# Reading a nanobody interface on a BrnT toxin

A tyrosine in a helix near the end of the chain marks this site, alongside a stretch of sheet and several lysines. The target is a BrnT family toxin from a Candidatus Woesearchaeota archaeon, and the binder is a nanobody. Every complex here is modeled, and every outcome is a prediction rather than a measurement.

Target sequence: MKFDIIRIDPLTERKIYEKHNILTKEIILVLKENRPIFKKVGGDQIIAIGLYNRYITIFFRYNPKKKQATITTAYPSDKKQIKYYKKIRM

Starting nanobody: QVQLVESGGGLVQAGDSLRLSCAASGRTFNIIRMGWFRQAPGKERERVASIDIFTESTDYADSVKGRFTISRDNAKRTLYLQMNTLKPEDTAVYYCAAKKPYEDWYWGQGTQVTVSS

The predicted pose of the binder on its target:
């Protein structure tokens, strides 16, 4: 999956940091670099799980014409998600 | 706010099958898990089945294992519960539920399932 634009609303960015201690930099690196697993989950919504310092799960809406992701939330991945990632990427 | 609307409940005979549907609308982003819960008169609401949206891992109450199957249609944002070999003790109001990170479950209004002998 390719990304030309990654957007996050300032309120969402602050909420993710305050609730989950996740920086937007980590979200961008997971999406663009570290071989994340993507899954479509309805409409234009996609979930990614990937590793940068720790496993994080990212929800975003994707516009394929603009190659644009709009981040809606992110949080530390749970044990089942990490196990799933390792099964697919190992 | 996410809105959940159940359908497919009704009156059936013991041994019959029934399929429940739940349509999700409104603020449907960030849902990490969906499930079916039920509440019989005078009892607490109990989890029947759940599905993780990312891993698709399922979990079932012991009383329904082997008889009920939860599934999801990603394109339609619809959750299903296939209920086979129904028993009178399955009689309850069935609720669709959705979980978002760090929030309590969101609930539908429920659909009545009645299983008679």
């Amino acid at each position: 999956m390719k990304f030309d634009i990654i957007r996050i609303d300032p309120l969402t960015e602050r909420k993710i940091y305050e609730k989950h201690n996740i920086l937007t930099k980590e979200i961008i690196l997971v999406l663009k670099e570290n071989r994340p697993i993507f899954k479509k989950v309805g409409g234009d919504q996609i979930i990614a799980i990937g590793l940068y310092n720790r496993y994080i799960t990212i929800f975003f809406r994707y516009n394929p014409k603009k190659k644009q992701a709009t981040i809606t939330t992110a949080y530390p991945s749970d044990k089942k998600q990490i196990k799933y990632y390792k099964k697919i990427r190992m | 706010q996410v809105q959940l609307v159940e359908s497919g409940g009704g009156l059936v005979q013991a041994g019959d099958s029934l399929r429940l549907s739940c349509a999700a609308s409104g603020r449907t982003f960030n849902i990490i898990r969906m499930g079916w819960f039920r509440q019989a008169p005078g009892k607490e609401r109990e989890r029947v089945a759940s599905i993780d949206i990312f891993t698709e891992s399922t979990d079932y109450a012991d009383s329904v294992k082997g008889r009920f199957t939860i599934s999801r249609d990603n394109a339609k944002r619809t959750l299903y519960l296939q209920m086979n070999t129904l028993k009178p003790e399955d009689t309850a109001v069935y609720y669709c539920a959705a979980k978002k990170p760090y929030e309590d479950w969101y609930w539908g209004q429920g659909t009545q399932v009645t299983v008679s002998s």

Residues are numbered sequentially along each chain, not by an antibody scheme. Each trial changes the incumbent, meaning the best binder so far. The first incumbent is the starting nanobody, which has no reliable modeled placement on the target.

## CDR1 and CDR2 at the sheet and helix

Problem 1: Does F29→I + I32→K + T55→S bind better or worse than the starting nanobody?

Solution: Far better, by prediction, and it becomes the incumbent. A defined complex appears. In CDR1, I29 rests against target Q45 and K32 against target F59 and Y75, while S55 in CDR2 meets target Y84. Lysine's long hydrocarbon stem can lie along aromatic rings, but the credit cannot be divided among the changes.

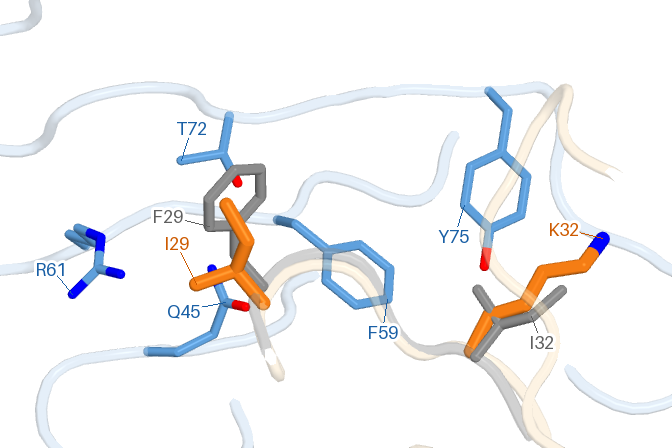
F29→I and I32→K near target Q45, F59 and Y75, with old side chains gray, new ones orange and target residues blue. Throughout, dashed lines are the polar contacts of just the one model drawn; only those that persist from model to model count as bonds in the text.

Problem 2: Would D52→L give a better binder?

Solution: No, a far worse one is predicted. D52 in CDR2 sits near the like-charged target D78, so removing its charge looks helpful, yet leucine leaves the complex unresolved. Target K80 and Q81 are also nearby, and this polar patch may suit aspartate despite the repulsion.

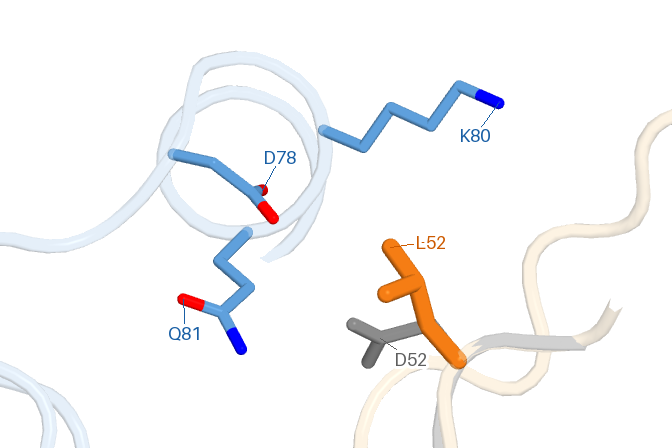
D52→L laid onto the earlier pose, beside target D78, K80 and Q81.

Problem 3: Is R33→E better, worse or a tie?

Solution: Better in the model, and it is carried forward. R33 in CDR1 puts a positive charge near target K80. E33 makes no persistent contact here, so relief of repulsion is a likely explanation. Binder K32 also trades its contact with target F59 for a salt bridge to target D78.

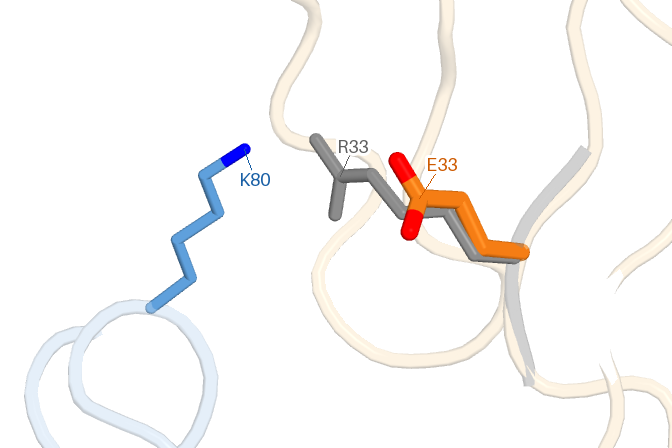
R33→E beside target K80.

Problem 4: Should N30→Q + D52→Y + P101→Q go into affinity maturation?

Solution: No, predicted binding falls sharply. In the incumbent, N30 in CDR1 hydrogen-bonds with target Q45 and T72 and nestles against T73, while P101 in CDR3 leans on target Y75. Altering both along with D52 leaves no dependable placement, and no single change can be blamed.

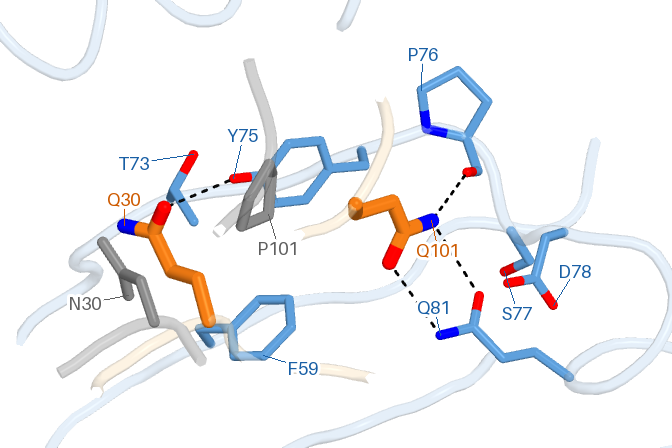
N30→Q and P101→Q, with target F59, T73, Y75 and D78.

## CDR2 and its CDR1 neighbors

Problem 5: Does E56→V bind better or worse than the incumbent?

Solution: Neither. Predicted binding is about the same, so E56 stays. Valine only grazes target K39, where this CDR2 glutamate forms a salt bridge, and binder D52 gains contact with target K80. The bridge seems dispensable, as ion pairs exposed to water often are.

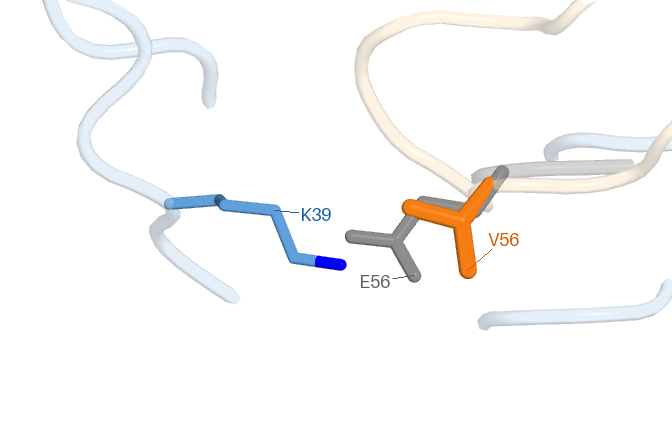
E56→V beside target K39.

Problem 6: Would F54→T give a better binder?

Solution: No, the model makes it far worse. F54 in CDR2 lies among target I37, K39, I47, I49 and Y84, with a backbone hydrogen bond to K39. Threonine holds no lasting contact, and the binder sits differently. It is probably too small and polar for this hydrophobic patch.

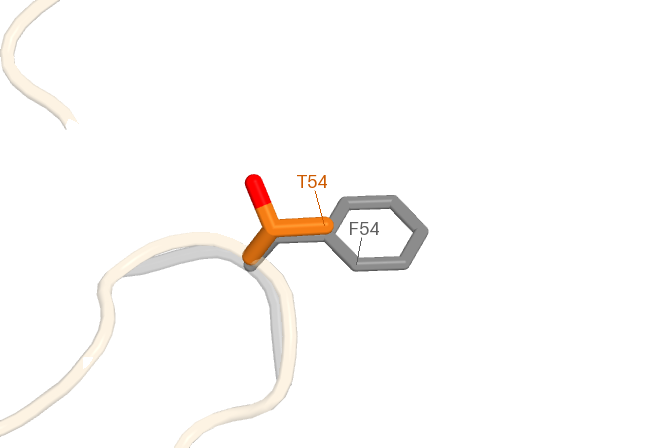
F54→T, with the old binder laid onto the new pose and no target residue close enough to draw.

Problem 7: Is N30→G + S55→T better, worse or a tie?

Solution: Far worse, as computed, with no trustworthy complex. Glycine removes the amide that bonds to target T72, and threonine adds a methyl group where serine meets target Y84. Either could be responsible.

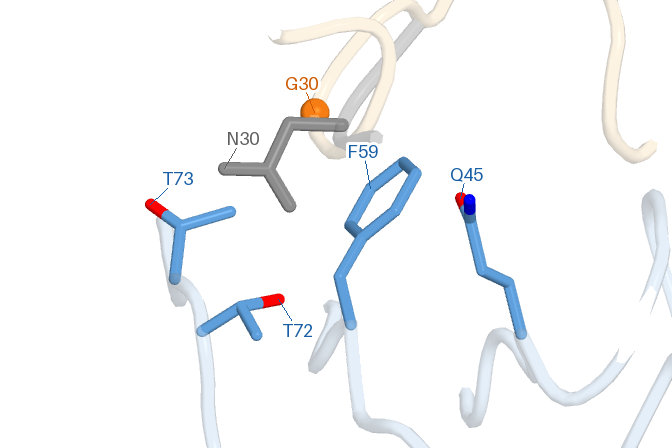
N30→G, with target Q45, F59, T72 and T73.

Problem 8: Should K32→Y + D52→Y go into affinity maturation?

Solution: No, it is predicted to undermine binding badly. K32 touches target Y75 and pairs with target D78, near binder D52. Tyrosines here give up both charges and add bulk, which may explain why the model cannot place the variant.

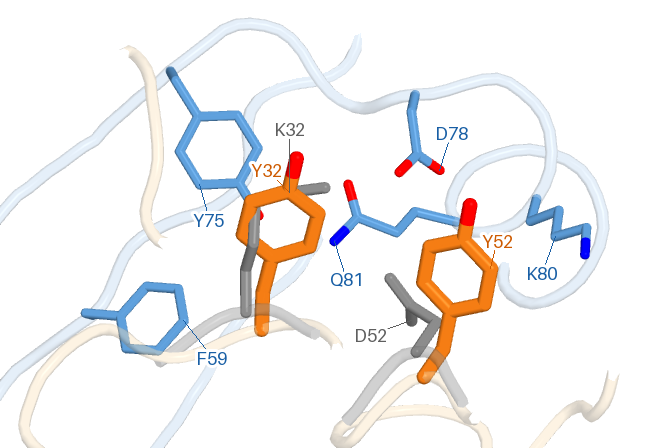
K32→Y and D52→Y, with target Y75, D78, K80 and Q81.

Problem 9: Does I29→F + N30→S + S55→N bind better or worse?

Solution: Far worse, by prediction, and the placement becomes uncertain. I29 only brushes target Q45 and R61, whereas N30 is closely engaged with target T72. Serine may be too short to replace it, though the larger residues at binder positions 29 and 55 could also contribute.

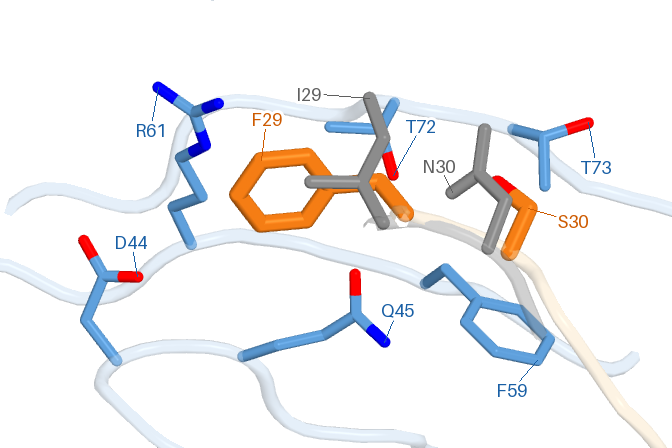
N30→S and I29→F, with target Q45, R61, T72 and T73.

## Across the three binding loops

Problem 10: Would F54→L + Y102→E give a better binder?

Solution: Yes, a far better one is predicted, and it becomes the incumbent. L54 keeps the backbone bond to target K39 and fits against target I47, I49, Q81 and Y84. In CDR3, E102 hydrogen-bonds to target H20, which tyrosine simply rests against. Binder N30 also reaches target F59, and D52 reaches target K80. Leucine's fit, the new bond or both may account for the gain.

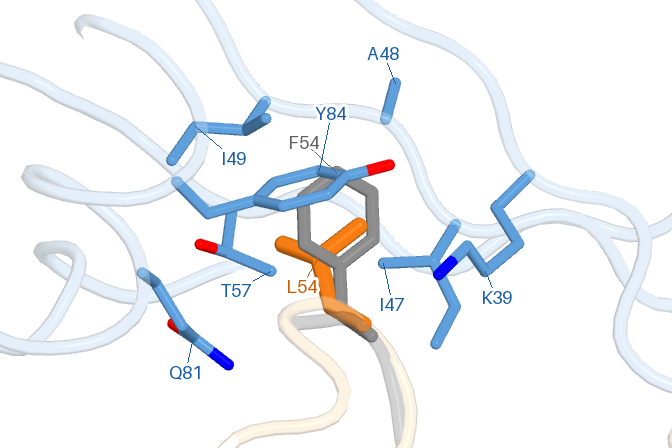
F54→L among target K39, I47, I49, Q81 and Y84.

Problem 11: Is I31→T + D52→K better, worse or a tie?

Solution: Far worse in the model, with no settled arrangement. I31 in CDR1 only skims target I47 and F59, while D52 now touches target K80 and hydrogen-bonds to Q81. Lysine might attract target D78 but would face K80, a plausible cost that cannot be separated from I31→T.

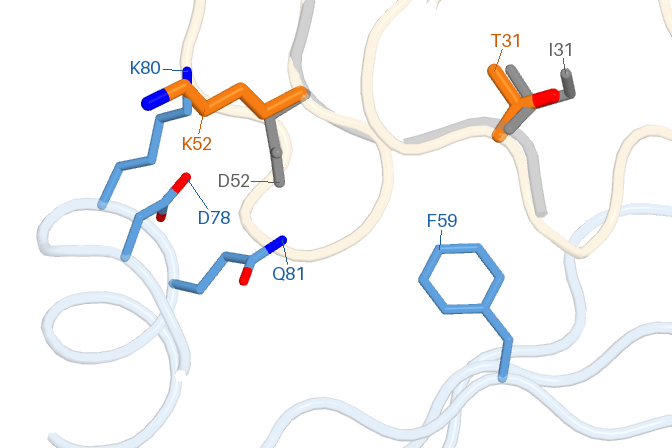
D52→K and I31→T laid onto the earlier pose, with target F59, D78, K80 and Q81.

Problem 12: Should S55→Q go into affinity maturation?

Solution: No, expected binding drops steeply. Glutamine keeps serine's contact with target Y84 and adds one with target K80, but binder K32 loses target Y75. The longer side chain may nudge the loops out of position, so extra contact need not mean better fit.

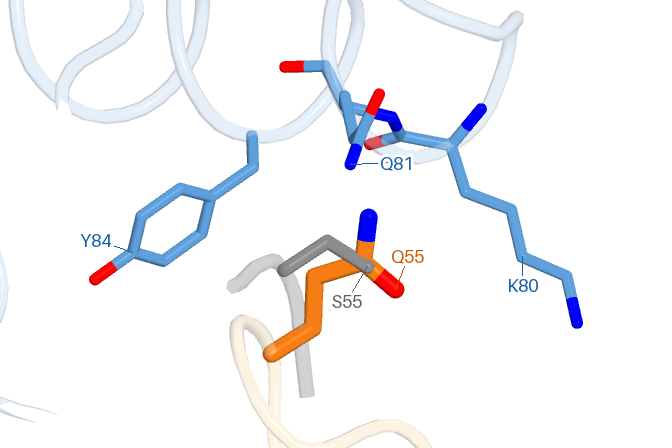
S55→Q beside target K80, Q81 and Y84.

Problem 13: Does N30→L + D52→E + S57→D bind better or worse?

Solution: Worse, by prediction. L30 still touches target F59 and T72 but loses asparagine's hydrogen bonds. E52 keeps the bond to target Q81, and D57 in CDR2 turns a simple contact with target K80 into a salt bridge. The lost bonds may outweigh that addition.

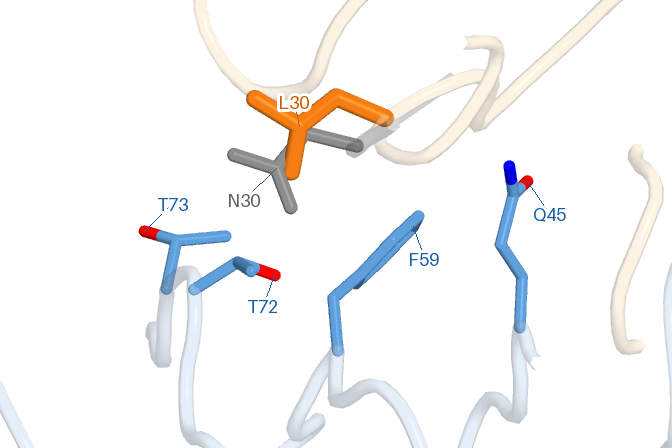
N30→L, with target Q45, F59, T72 and T73.

Problem 14: Would N30→G + L54→F give a better binder?

Solution: No, the computed result is far worse, and no clear complex forms. Phenylalanine occupies the patch at target I47 and I49 in earlier incumbents, so suspicion falls more on losing the N30 side chain, though this pair cannot prove it.

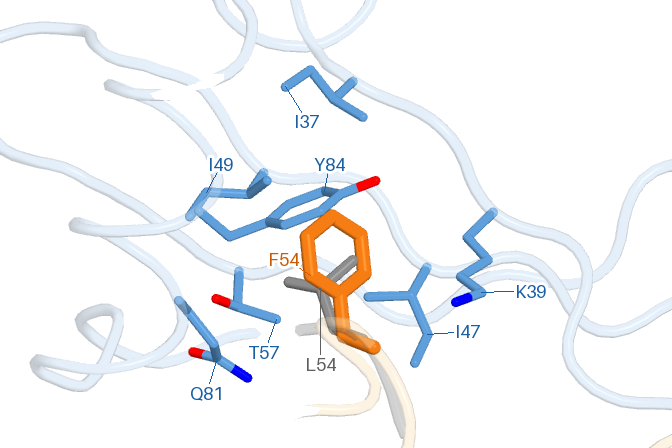
L54→F among target I37, K39, I47, I49 and Y84.

Problem 15: Is L54→T + E102→W better, worse or a tie?

Solution: Far worse, as modeled, with the binder's position unresolved. Threonine again shrinks the side chain facing target I47 and I49, and tryptophan removes the carboxylate at target H20. Trial 6 suggests that threonine could be enough to cause the drop.

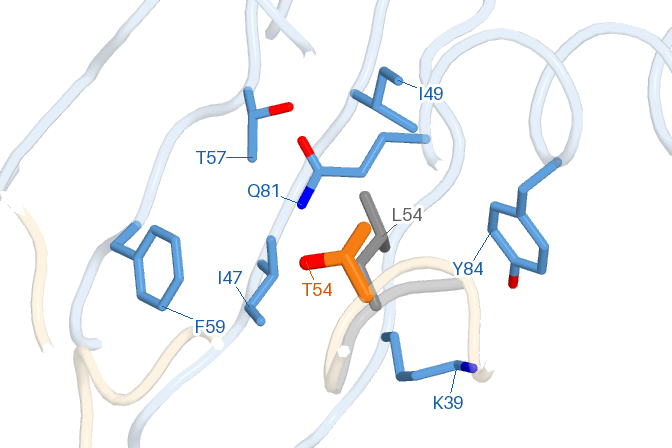
L54→T laid onto the earlier pose, with target K39, I47, I49 and Y84.

## Around the target's aromatic residues

Problem 16: Should P101→Y go into affinity maturation?

Solution: It is optional, since predicted binding is about unchanged, and the incumbent keeps P101. Tyrosine retains proline's contact with target Y75 and extends to target H20. Framework R77 gains a hydrogen bond to the backbone of target G42, while binder N30 loses target F59. This CDR3 position appears to have room for a larger ring.

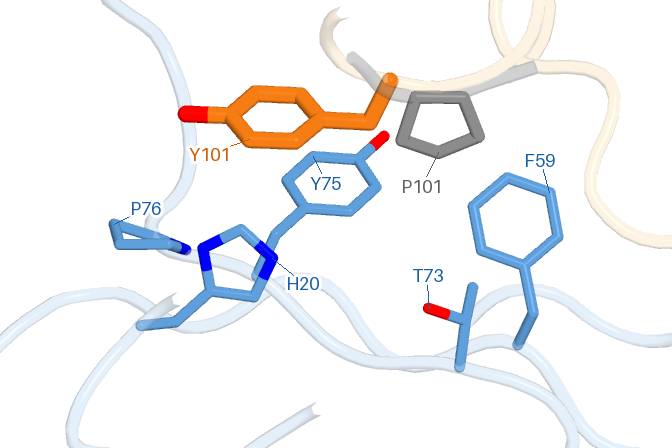
P101→Y, with target H20, F59 and Y75.

Problem 17: Does N30→G alone bind better or worse?

Solution: Far worse, by prediction. Glycine only glances off target Q45 and F59, and the bonds to target Q45 and T72 disappear. Framework R72 also loses its bond to the backbone of target V41. The isolated change suggests that asparagine anchors CDR1, and it could explain trials 7 and 14.

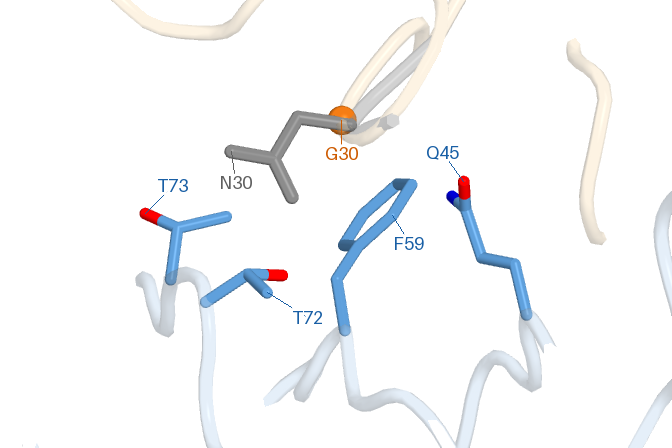
N30→G beside target Q45, F59, T72 and T73.

Problem 18: Would I53→N + L54→Y + S55→D give a better binder?

Solution: No, a far worse one is expected. N53 keeps isoleucine's contact with target V41 but loses I47. Y54 also leaves target I47, gives up the backbone bond to K39 and reaches K80, while D55 stays against target Y84. Binder D52 gains a salt bridge to target K80, but this more polar CDR2 probably covers the hydrophobic patch poorly.

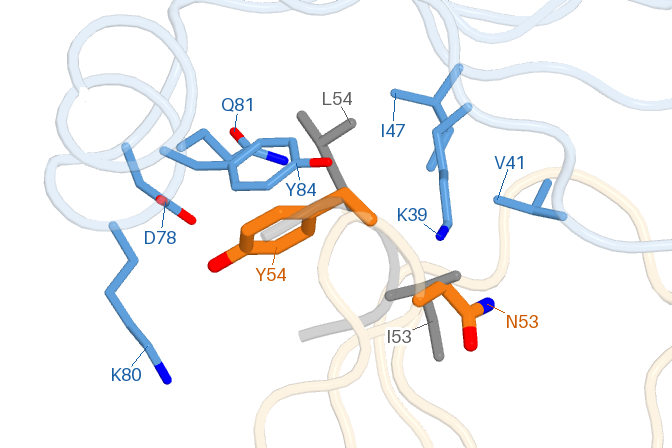
L54→Y and I53→N, with target K39, V41, I47, K80 and Y84.

## What this target wants

The best design comes from trial 10 and carries F29→I + I32→K + R33→E + F54→L + T55→S + Y102→E. Its modeled interface is confident, and its predicted binding is far better than the start's.

Final nanobody: QVQLVESGGGLVQAGDSLRLSCAASGRTINIKEMGWFRQAPGKERERVASIDILSESTDYADSVKGRFTISRDNAKRTLYLQMNTLKPEDTAVYYCAAKKPEEDWYWGQGTQVTVSS

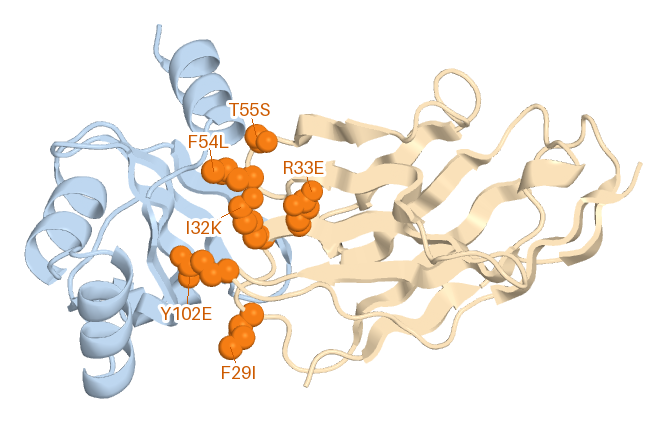
The final complex, with the target pale blue, the binder pale orange and side chains that differ from the start as orange spheres.

The predictions favor two anchors on the binder. One is asparagine at position 30, hydrogen-bonding with target Q45 and T72. The other is a sizable hydrophobic residue at 54, against target I47, I49 and Y84. The best design uses leucine there, flanked by I53 against target V41 and a small serine at 55.

Around the anchors, the models favor matched charges. Binder K32 pairs with target D78, E33 pairs with target K80 in the final complex, and D52 hydrogen-bonds to target Q81. Binder E102 bonds to target H20, although its benefit is never isolated. Positions 56 and 101 tolerate the substitutions tried.

The predictions argue against replacing the binder's N30, putting threonine at 54, lengthening 55 to glutamine, making 52 hydrophobic or placing a positive charge near target K80.